The surface covered here belongs to a MarR-family transcriptional regulator from Listeria grayi, a member of a well-known family of DNA-binding proteins. It is built mostly from helices, with short loops at its edges. Basic side chains line two of its flanks, and between them lies a mostly nonpolar strip. The binder is a small protein of 65 residues whose two helices lie across this surface. All structures and outcomes described below were computed, and none was measured in a laboratory.

The target sequence: MNSPGELIPIIRNVSRLAKIEFAKVLAEKNLTLPQFIILKEIKANQTTYPDGISPAVLSEKTNVLRSTITGILDRLEKSDLIIRKDNPHDRRAQLIRTTSKYEELFQEVTKQMDELTEQLVSPLDETQLENLIHSVKLIEQSLIDKHCAQTEEK

The starting binder: MLEELLEKEIKELKKDYELMLKLLRKVQTPEEAKENEKDVKAWYLQEMKEEIKFFEELKKEKEKK

Modelled complex:
């Protein structure tokens, strides 16, 4: 019988091992996991920021230091995965968008990562996987609720 | 005891960082790996700072008792 105290260390270890496997897929595409996380965030915000997202907003949303964001953006621009455009309303900031090269790469990488994920969860049958996802979502929601309550008191 | 947990988590992050460097050097050209290692290093330093912040917050919660 497993104890509740075993749960969080196991989840953390699974997440760490999965990140290594995903990093292998990205490395073959001349990418790193940090670069891909930033690219996904830029893409996820294109509806909200149709003209592009600023590095300052990106730093805030990812909770990553501005200097780290800047270095990653420089390398992504050299690879033609993003473009920068002047912000007519704030000359100190440039707006960031993904390119068509990123869109092609994202589809290819996402397909490979989906395949990898299916392999990672293959020890589970469909019912076991559904129950696991449901249970983890319940825990996640409980933690979200606690953090929101703490933030409102500030 | 919180300090011991933090030290363990930081040690695991350093181990993961070293594994990521080995991966890049194995799979990418030397020129690609040299540049990409900068992003990996910066990212893992930030993750270590976040772990420290998290444990400091837990320590404050425990002291409110």
């Amino acid at each position: 019988m497993n104890s509740p105290g075993e749960l969080i260390p196991i989840i953390r270890n699974v997440s760490r091992l999965a990140k290594i496997e995903f990093a292998k897929v990205l490395a073959e595409k001349n990418l790193t996991l940090p670069q891909f996380i930033i690219l996904k965030e830029i893409k996820a915000n294109q509806t909200t920021y149709p003209d592009g997202i600023s590095p300052a907003v990106l730093s805030e949303k990812t909770n990553v230091l501005r200097s780290t964001i800047t270095g990653i953006l420089d390398r992504l621009e050299k690879s033609d995965l993003i473009i920068r455009k002047d912000n007519p309303h704030d000359r100190r900031a440039q707006l960031i968008r993904t390119t068509s090269k990123y869109e092609e790469l994202f589809q290819e990488v996402t397909k490979q990562m989906d395949e990898l994920t299916e392999q990672l969860v293959s020890p589970l049958d469909e019912t076991q996987l559904e129950n696991l996802i449901h249970s983890v979502k319940l825990i996640e929601q409980s933690l979200i609720d606690k953090h929101c309550a703490q933030t409102e008191e500030k | 005891m919180l300090e011991e947990l933090l030290e363990k988590e930081i040690k695991e992050l350093k181990k993961d960082y070293e594994l990521m460097l080995k991966l890049l050097r194995k799979v990418q050209t030397p020129e690609e790996a040299k540049e990409n290692e900068k992003d990996v290093k910066a990212w893992y330093l930030q993750e270590m700072k976040e772990e420290i912040k998290f444990f400091e917050e837990l320590k404050k919660e425990k002291e409110k008792k």

On the target, R12 and R16 form one basic flank, and R75 and K78 the other. The strip between them includes I20, A23, A27, P34 and I37, bordered by the loop residues N30 to T32 and N63 to L65. The binder's first helix set E9, E12 and D16 against the arginines of the first flank, and M20, L23, L24 and V27 along the nonpolar strip. Its Q28, in the loop between the helices, hydrogen-bonded to the backbone of the target's A27. On the second helix, E35 and D39 faced R75, W43 lay against P34, I37 and V64, and Q46 reached the backbone of N63.

The first design combined two replacements, E9->N and F54->E. Binder E9 had formed a salt bridge with target R12, while F54, far along the second helix, had no steady contact with the target. The predicted outcome of the pair for engagement of the target was an improvement, and both were carried into the working design. N9 still lay against R12 but without the salt bridge, and binder E12 now paired with R12 instead of R16. The contacts do not explain the gain, and the two replacements cannot be separated.

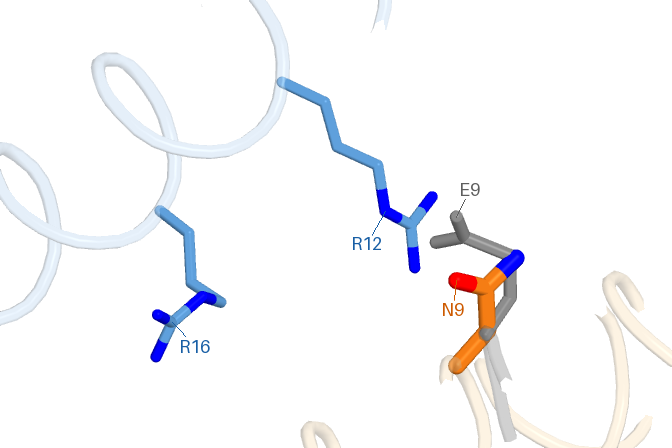
Close-up of E9->N with target residues R12 and R16; the old side chain is gray, the new one orange and the target's residues blue. In every panel, a dashed line is a polar contact in that particular model; the text counts only contacts that most of the models share.

The next design carried E12->Q and Q28->K. In the working design, binder E12 held R12 through a salt bridge, and Q28 hydrogen-bonded to the backbone of the target's A27. Predicted affinity was greatly diminished versus the working design, which stayed as it was. The model gave no trustworthy placement for either new side chain. Q12 lacks the charge needed for a salt bridge with arginine, which may have contributed, but the pair does not show which replacement did the harm.

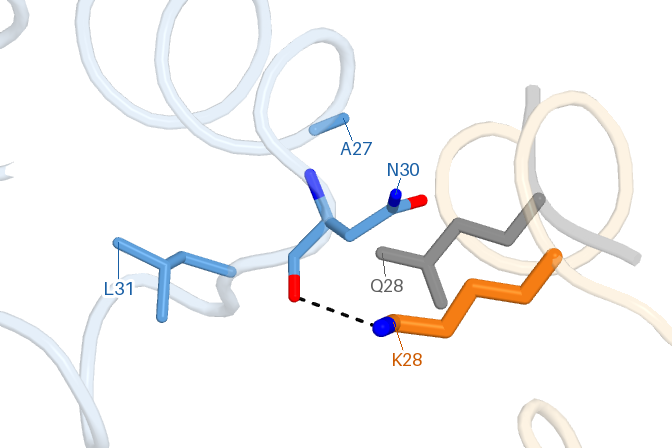
Close-up of Q28->K with target residues A27, N30 and L31.

L24->Y came alone. Binder L24, on the first helix, had rested against target T32. In this variant the binder's hold on the target was predicted to be weaker, so L24 was kept. Y24 touched T32 and also the target's A27, so the loss did not come from missing contact. A likely reason is that the larger, more polar tyrosine fits this small space less well than leucine.

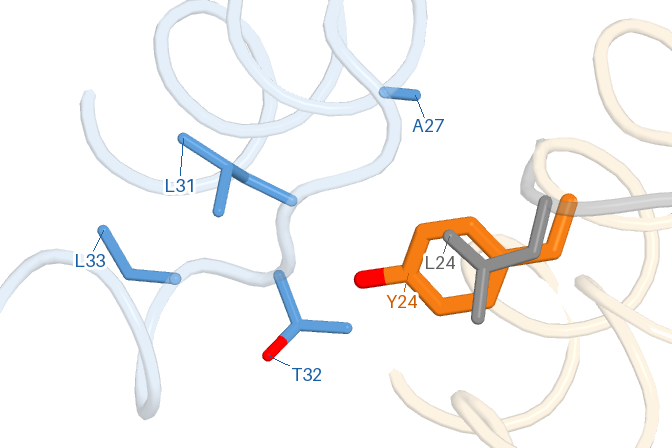
Close-up of L24->Y with target residues A27, L31, T32 and L33.

Q46->F, also made alone, changed a second-helix residue that had hydrogen-bonded to the backbone of target N63 and L65 while lying against V64 and L65. The complex formed by this variant was likely looser than with the working design, according to the model, and Q46 stayed. F46 made only nonpolar contact, with N63 and V64. Phenylalanine's side chain cannot form those hydrogen bonds, which probably outweighed a salt bridge regained between binder E12 and target R16.

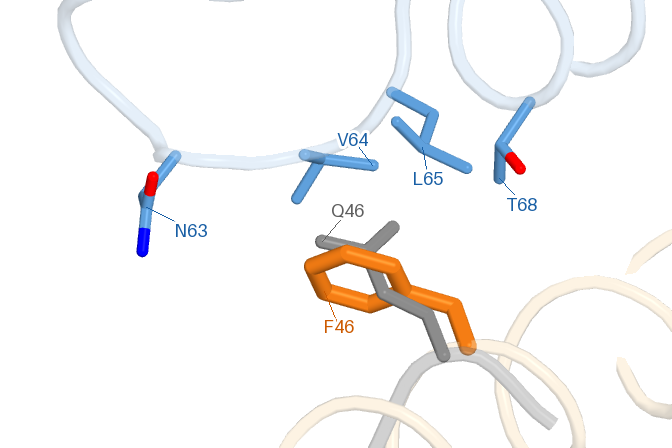
Close-up of Q46->F with target residues N63, V64, L65 and T68.

Three replacements were then made together: M1->S, L24->A and Q28->K. M1 had no steady contact with the target, L24 lay against T32, and Q28 held the backbone of the target's A27. Predicted binding strength for this variant seemed lower than for the working design, and none of the three was kept. A24 was left with only a marginal touch on T32, K28 found no lasting partner, and nearby V27 and E32 lost their contacts as well. Alanine's short side chain offers less nonpolar surface than leucine, a plausible part of the loss, although the effects remain mixed.

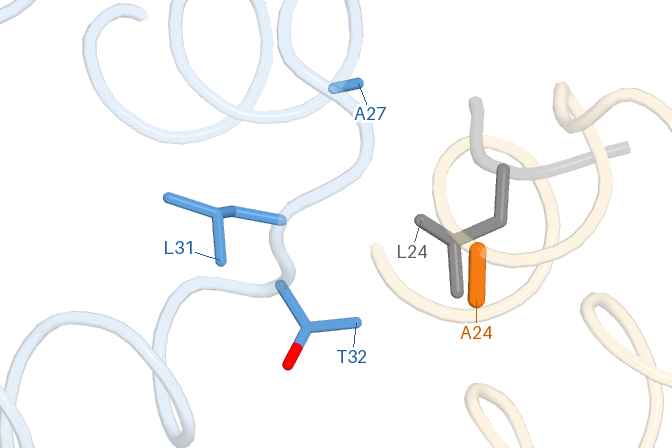
Close-up of L24->A with target residues A27, L31 and T32.

V27->F and D39->R were tried as a pair. Binder V27 had rested against A27 and E28 of the target at the end of the first helix. D39, on the second, had formed a salt bridge with R75, hydrogen-bonded to Q35 and lain against I72. The predicted outcome for engagement of the target was a severe loss, and both replacements were dropped. The modelled positions of F27 and R39 were too uncertain to read as contacts. An arginine at position 39 would bring positive charge toward the target's R75, a likely source of trouble, though the share due to F27 is unknown.

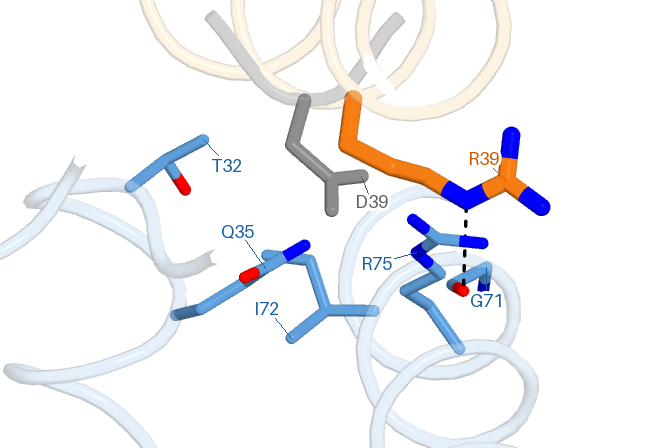
Close-up of D39->R with target residues T32, Q35, G71, I72 and R75.

V27->A was next made alone, shortening the side chain that lay against the target's A27 and E28. Predicted affinity was retained from the working design, which was left unchanged. The new A27 of the binder still met the same two target residues. Binder Q28 gained contact with N30, while L23 lost the target's A27 and E51 lost its salt bridge with R12. Alanine is evidently large enough to keep the local contact in the model.

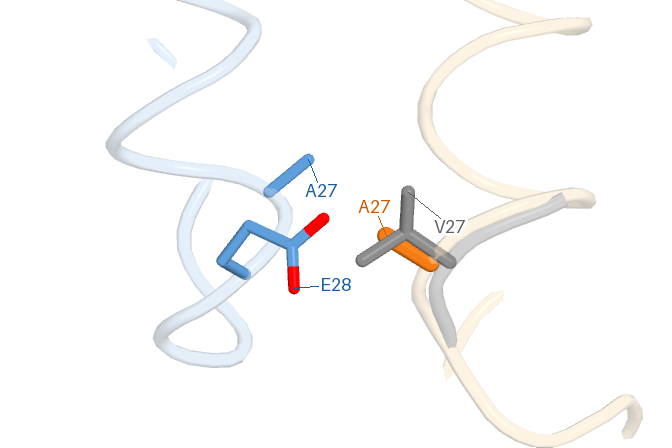
Close-up of V27->A with target residues A27 and E28.

Another pair joined L24->K to A42->E. Binder L24 had lain against T32, and A42, on the second helix, against T68. In this variant the binder's hold on the target was predicted to be weaker, and neither replacement was kept. No dependable contacts could be assigned to K24 or E42. Both put a charge where a small or nonpolar side chain had been, which probably suits these spots poorly, but the pair leaves their shares unresolved.

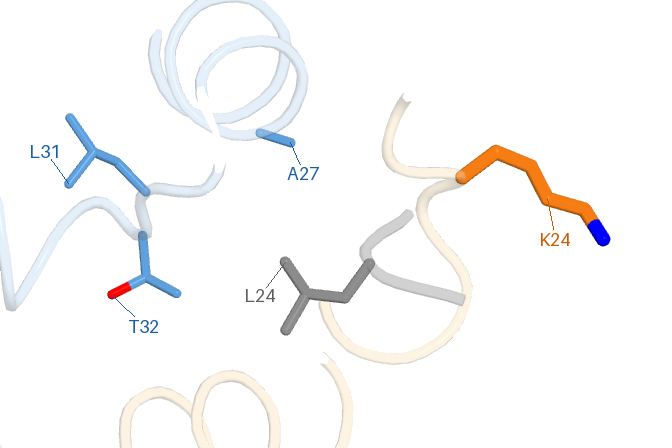
Close-up of L24->K, the variant laid onto the earlier design's pose, with target residues A27, L31 and T32.

L23->F changed a first-helix residue that had rested against target A23, K24 and A27. The complex formed by this variant was likely tighter than with the working design, by the model's estimate, and F23 was adopted. It lay against K24 and A27 of the target. Binder E12 regained its salt bridge with R16, and D16 reached I20, although M20 lost I20 and L24 exchanged T32 for the target's A27. The broad aromatic ring probably suits this nonpolar stretch.

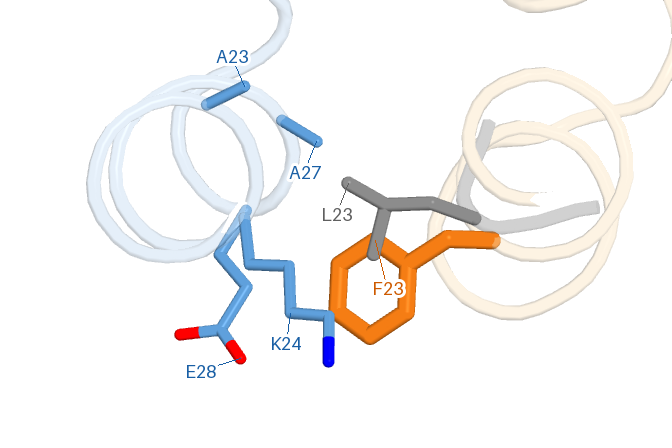
Close-up of L23->F with target residues A23, K24, A27 and E28.

With F23 in place, V27->A was made again. The valine still touched the target's A27 and E28. Predicted binding strength seemed level with the working design, so the valine remained. The alanine kept both contacts. Around it, M20 and F23 gained I20 and L24 regained T32, while F23 gave up the target's A27 and E35 its contact with R75. These exchanges fit a balanced result, but do not prove its cause.

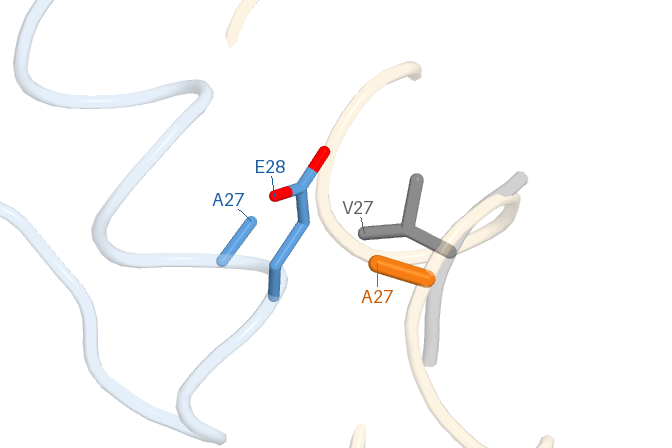
Close-up of V27->A, made after L23->F, with target residues A27 and E28.

The following design held Q28->E, E35->R and E50->R. Binder Q28 had hydrogen-bonded to the backbone of the target's A27, E35 had formed a salt bridge with R75, and E50 had come only loosely near N63. The predicted outcome for engagement of the target was a heavy loss, and all three were discarded. None of the new side chains had a reliable modelled position. R35 would replace an attraction to R75 with like charge, a probable contributor, but the three effects cannot be told apart.

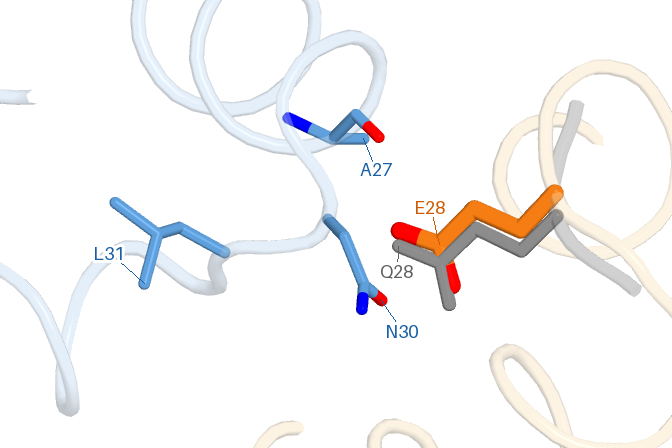
Close-up of Q28->E with target residues A27, N30 and L31.

E18->K, M20->H and W43->Y came together. E18 had no steady contact with the target, M20 had lain against A23 and K24, and W43 against P34, I37 and V64. Predicted affinity improved over the working design, and all three were carried forward. H20 hydrogen-bonded to the backbone of target L33 and touched A23 and T32, while Y43 hydrogen-bonded to K19 and lay against L33, P34 and I37. Both new side chains combine an aromatic ring with polar groups, which may suit this mixed patch, though the gain belongs to the set.

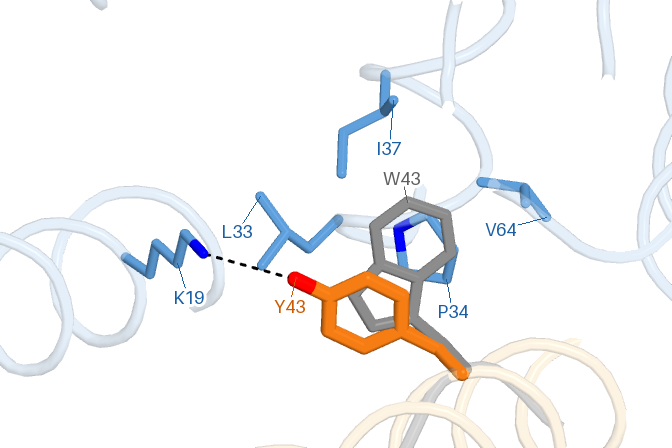
Close-up of W43->Y with target residues K19, L33, P34, I37 and V64.

E12->Q and E32->Q then removed two negative charges from the binder. E12 had formed salt bridges with R12 and R16, and E32, at the start of the second helix, had only grazed N30. In this variant the binder's hold on the target was predicted to be unchanged, and both glutamates stayed. Q12 still lay against R16 without a salt bridge, and Q32 met N30 more firmly. The loss at one position may have been offset at the other, but the contacts cannot confirm it.

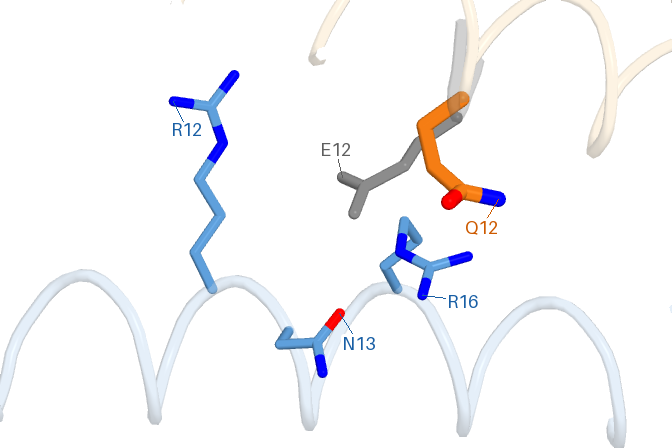
Close-up of E12->Q with target residues R12, N13 and R16.

V27->A was now tested beside F23, H20 and Y43. As before, the valine lay against the target's A27 and E28. The complex formed by this variant was likely tighter than with the working design, as modelled, and the alanine was adopted. It kept the same two contacts, and binder Q28 also gained N30. That gain had appeared in the first V27->A design without any predicted benefit, so the contacts do not explain why the result differed here.

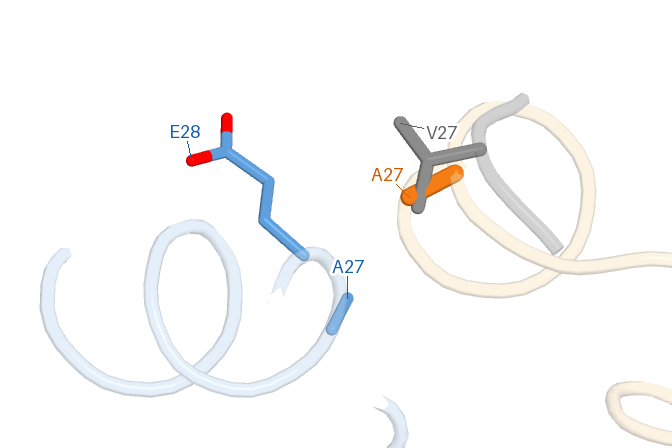
Close-up of V27->A, made after M20->H and W43->Y, with target residues A27 and E28.

Q28->K was then made on its own. Binder Q28 had hydrogen-bonded to the backbone of the target's A27 and lain against N30. Predicted binding strength seemed far lower than for the working design, and the glutamine was kept. K28 still touched N30 but no longer held the A27 backbone, while neighboring A27 and E32 of the binder lost contacts too. The missing hydrogen bond is the likeliest reason, and this design shows that the lysine alone is predicted to be harmful.

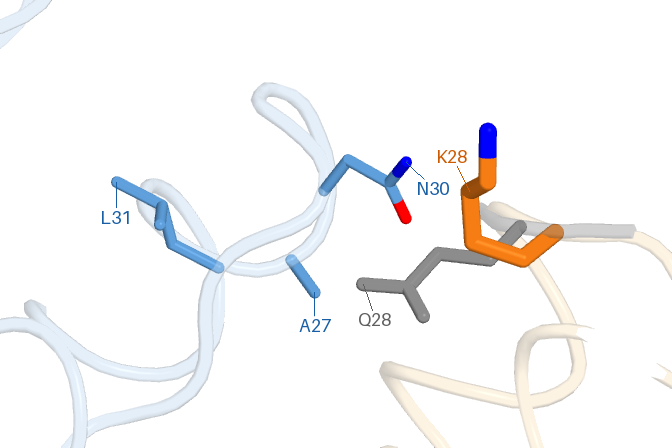
Close-up of Q28->K, made alone, with target residues A27, N30 and L31.

E32->I, E35->D and E47->Q were made together. E32 had lain against N30, E35 had formed a salt bridge with R75, and E47 had no steady contact with the target. The predicted outcome for engagement of the target was an improvement, and all three entered the working design. I32 still met N30, while D35 lay against R75 and formed a salt bridge with K78. Binder Q28 also gained a hydrogen bond to the backbone of L31. Keeping a negative charge at position 35 suits this basic flank, but the credit is shared.

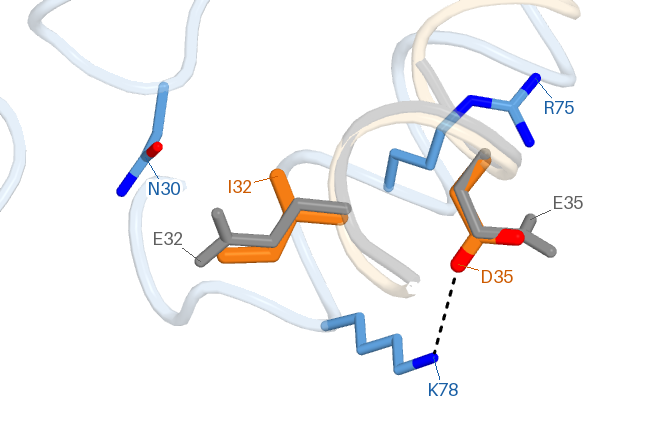
Close-up of E35->D and E32->I with target residues N30, R75 and K78.

This last working design was the best overall, with predicted binding far stronger than that of the starting binder.

The final binder: MLEELLEKNIKELKKDYKLHLKFLRKAQTPEIAKDNEKDVKAYYLQQMKEEIKEFEELKKEKEKK

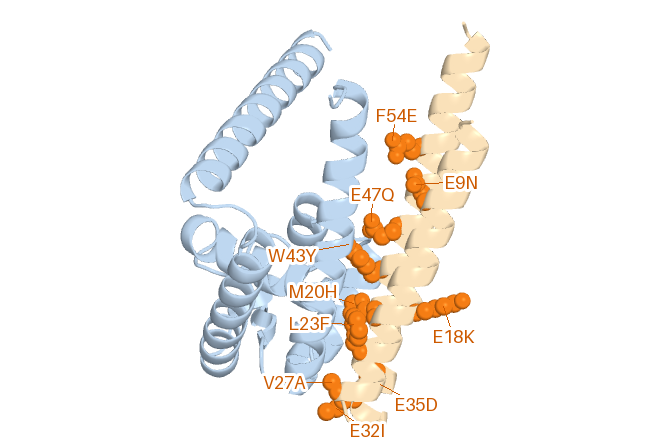
The whole final complex, with the target in pale blue, the binder in pale orange and the side chains that differ from the start shown as orange spheres.

Taken together, the predictions favor a binder that matches each part of this surface in kind. At position 28, beside the target's A27 and N30, they favor a neutral glutamine that can hydrogen-bond to the backbone; lysine was harmful alone, and glutamate appeared only in a failed combination. Toward the nonpolar strip, they favor phenylalanine at position 23 and leucine at 24, where tyrosine alone was worse and alanine and lysine fared poorly in combinations. Position 27 tolerates alanine, whose benefit depended on the surrounding design.

On the second helix, Q46 is best left able to hydrogen-bond to the loop backbone. Acidic residues at 35 and 39 suit R75 and K78, and arginine there is best avoided, although it was tested only alongside other replacements. Acids at 12 and 16 can pair with the other basic flank, yet glutamine at 12 was tolerated when E32->Q accompanied it. Histidine at 20, tyrosine at 43 and isoleucine at 32 are promising, but each arrived in a group, so their separate value remains open.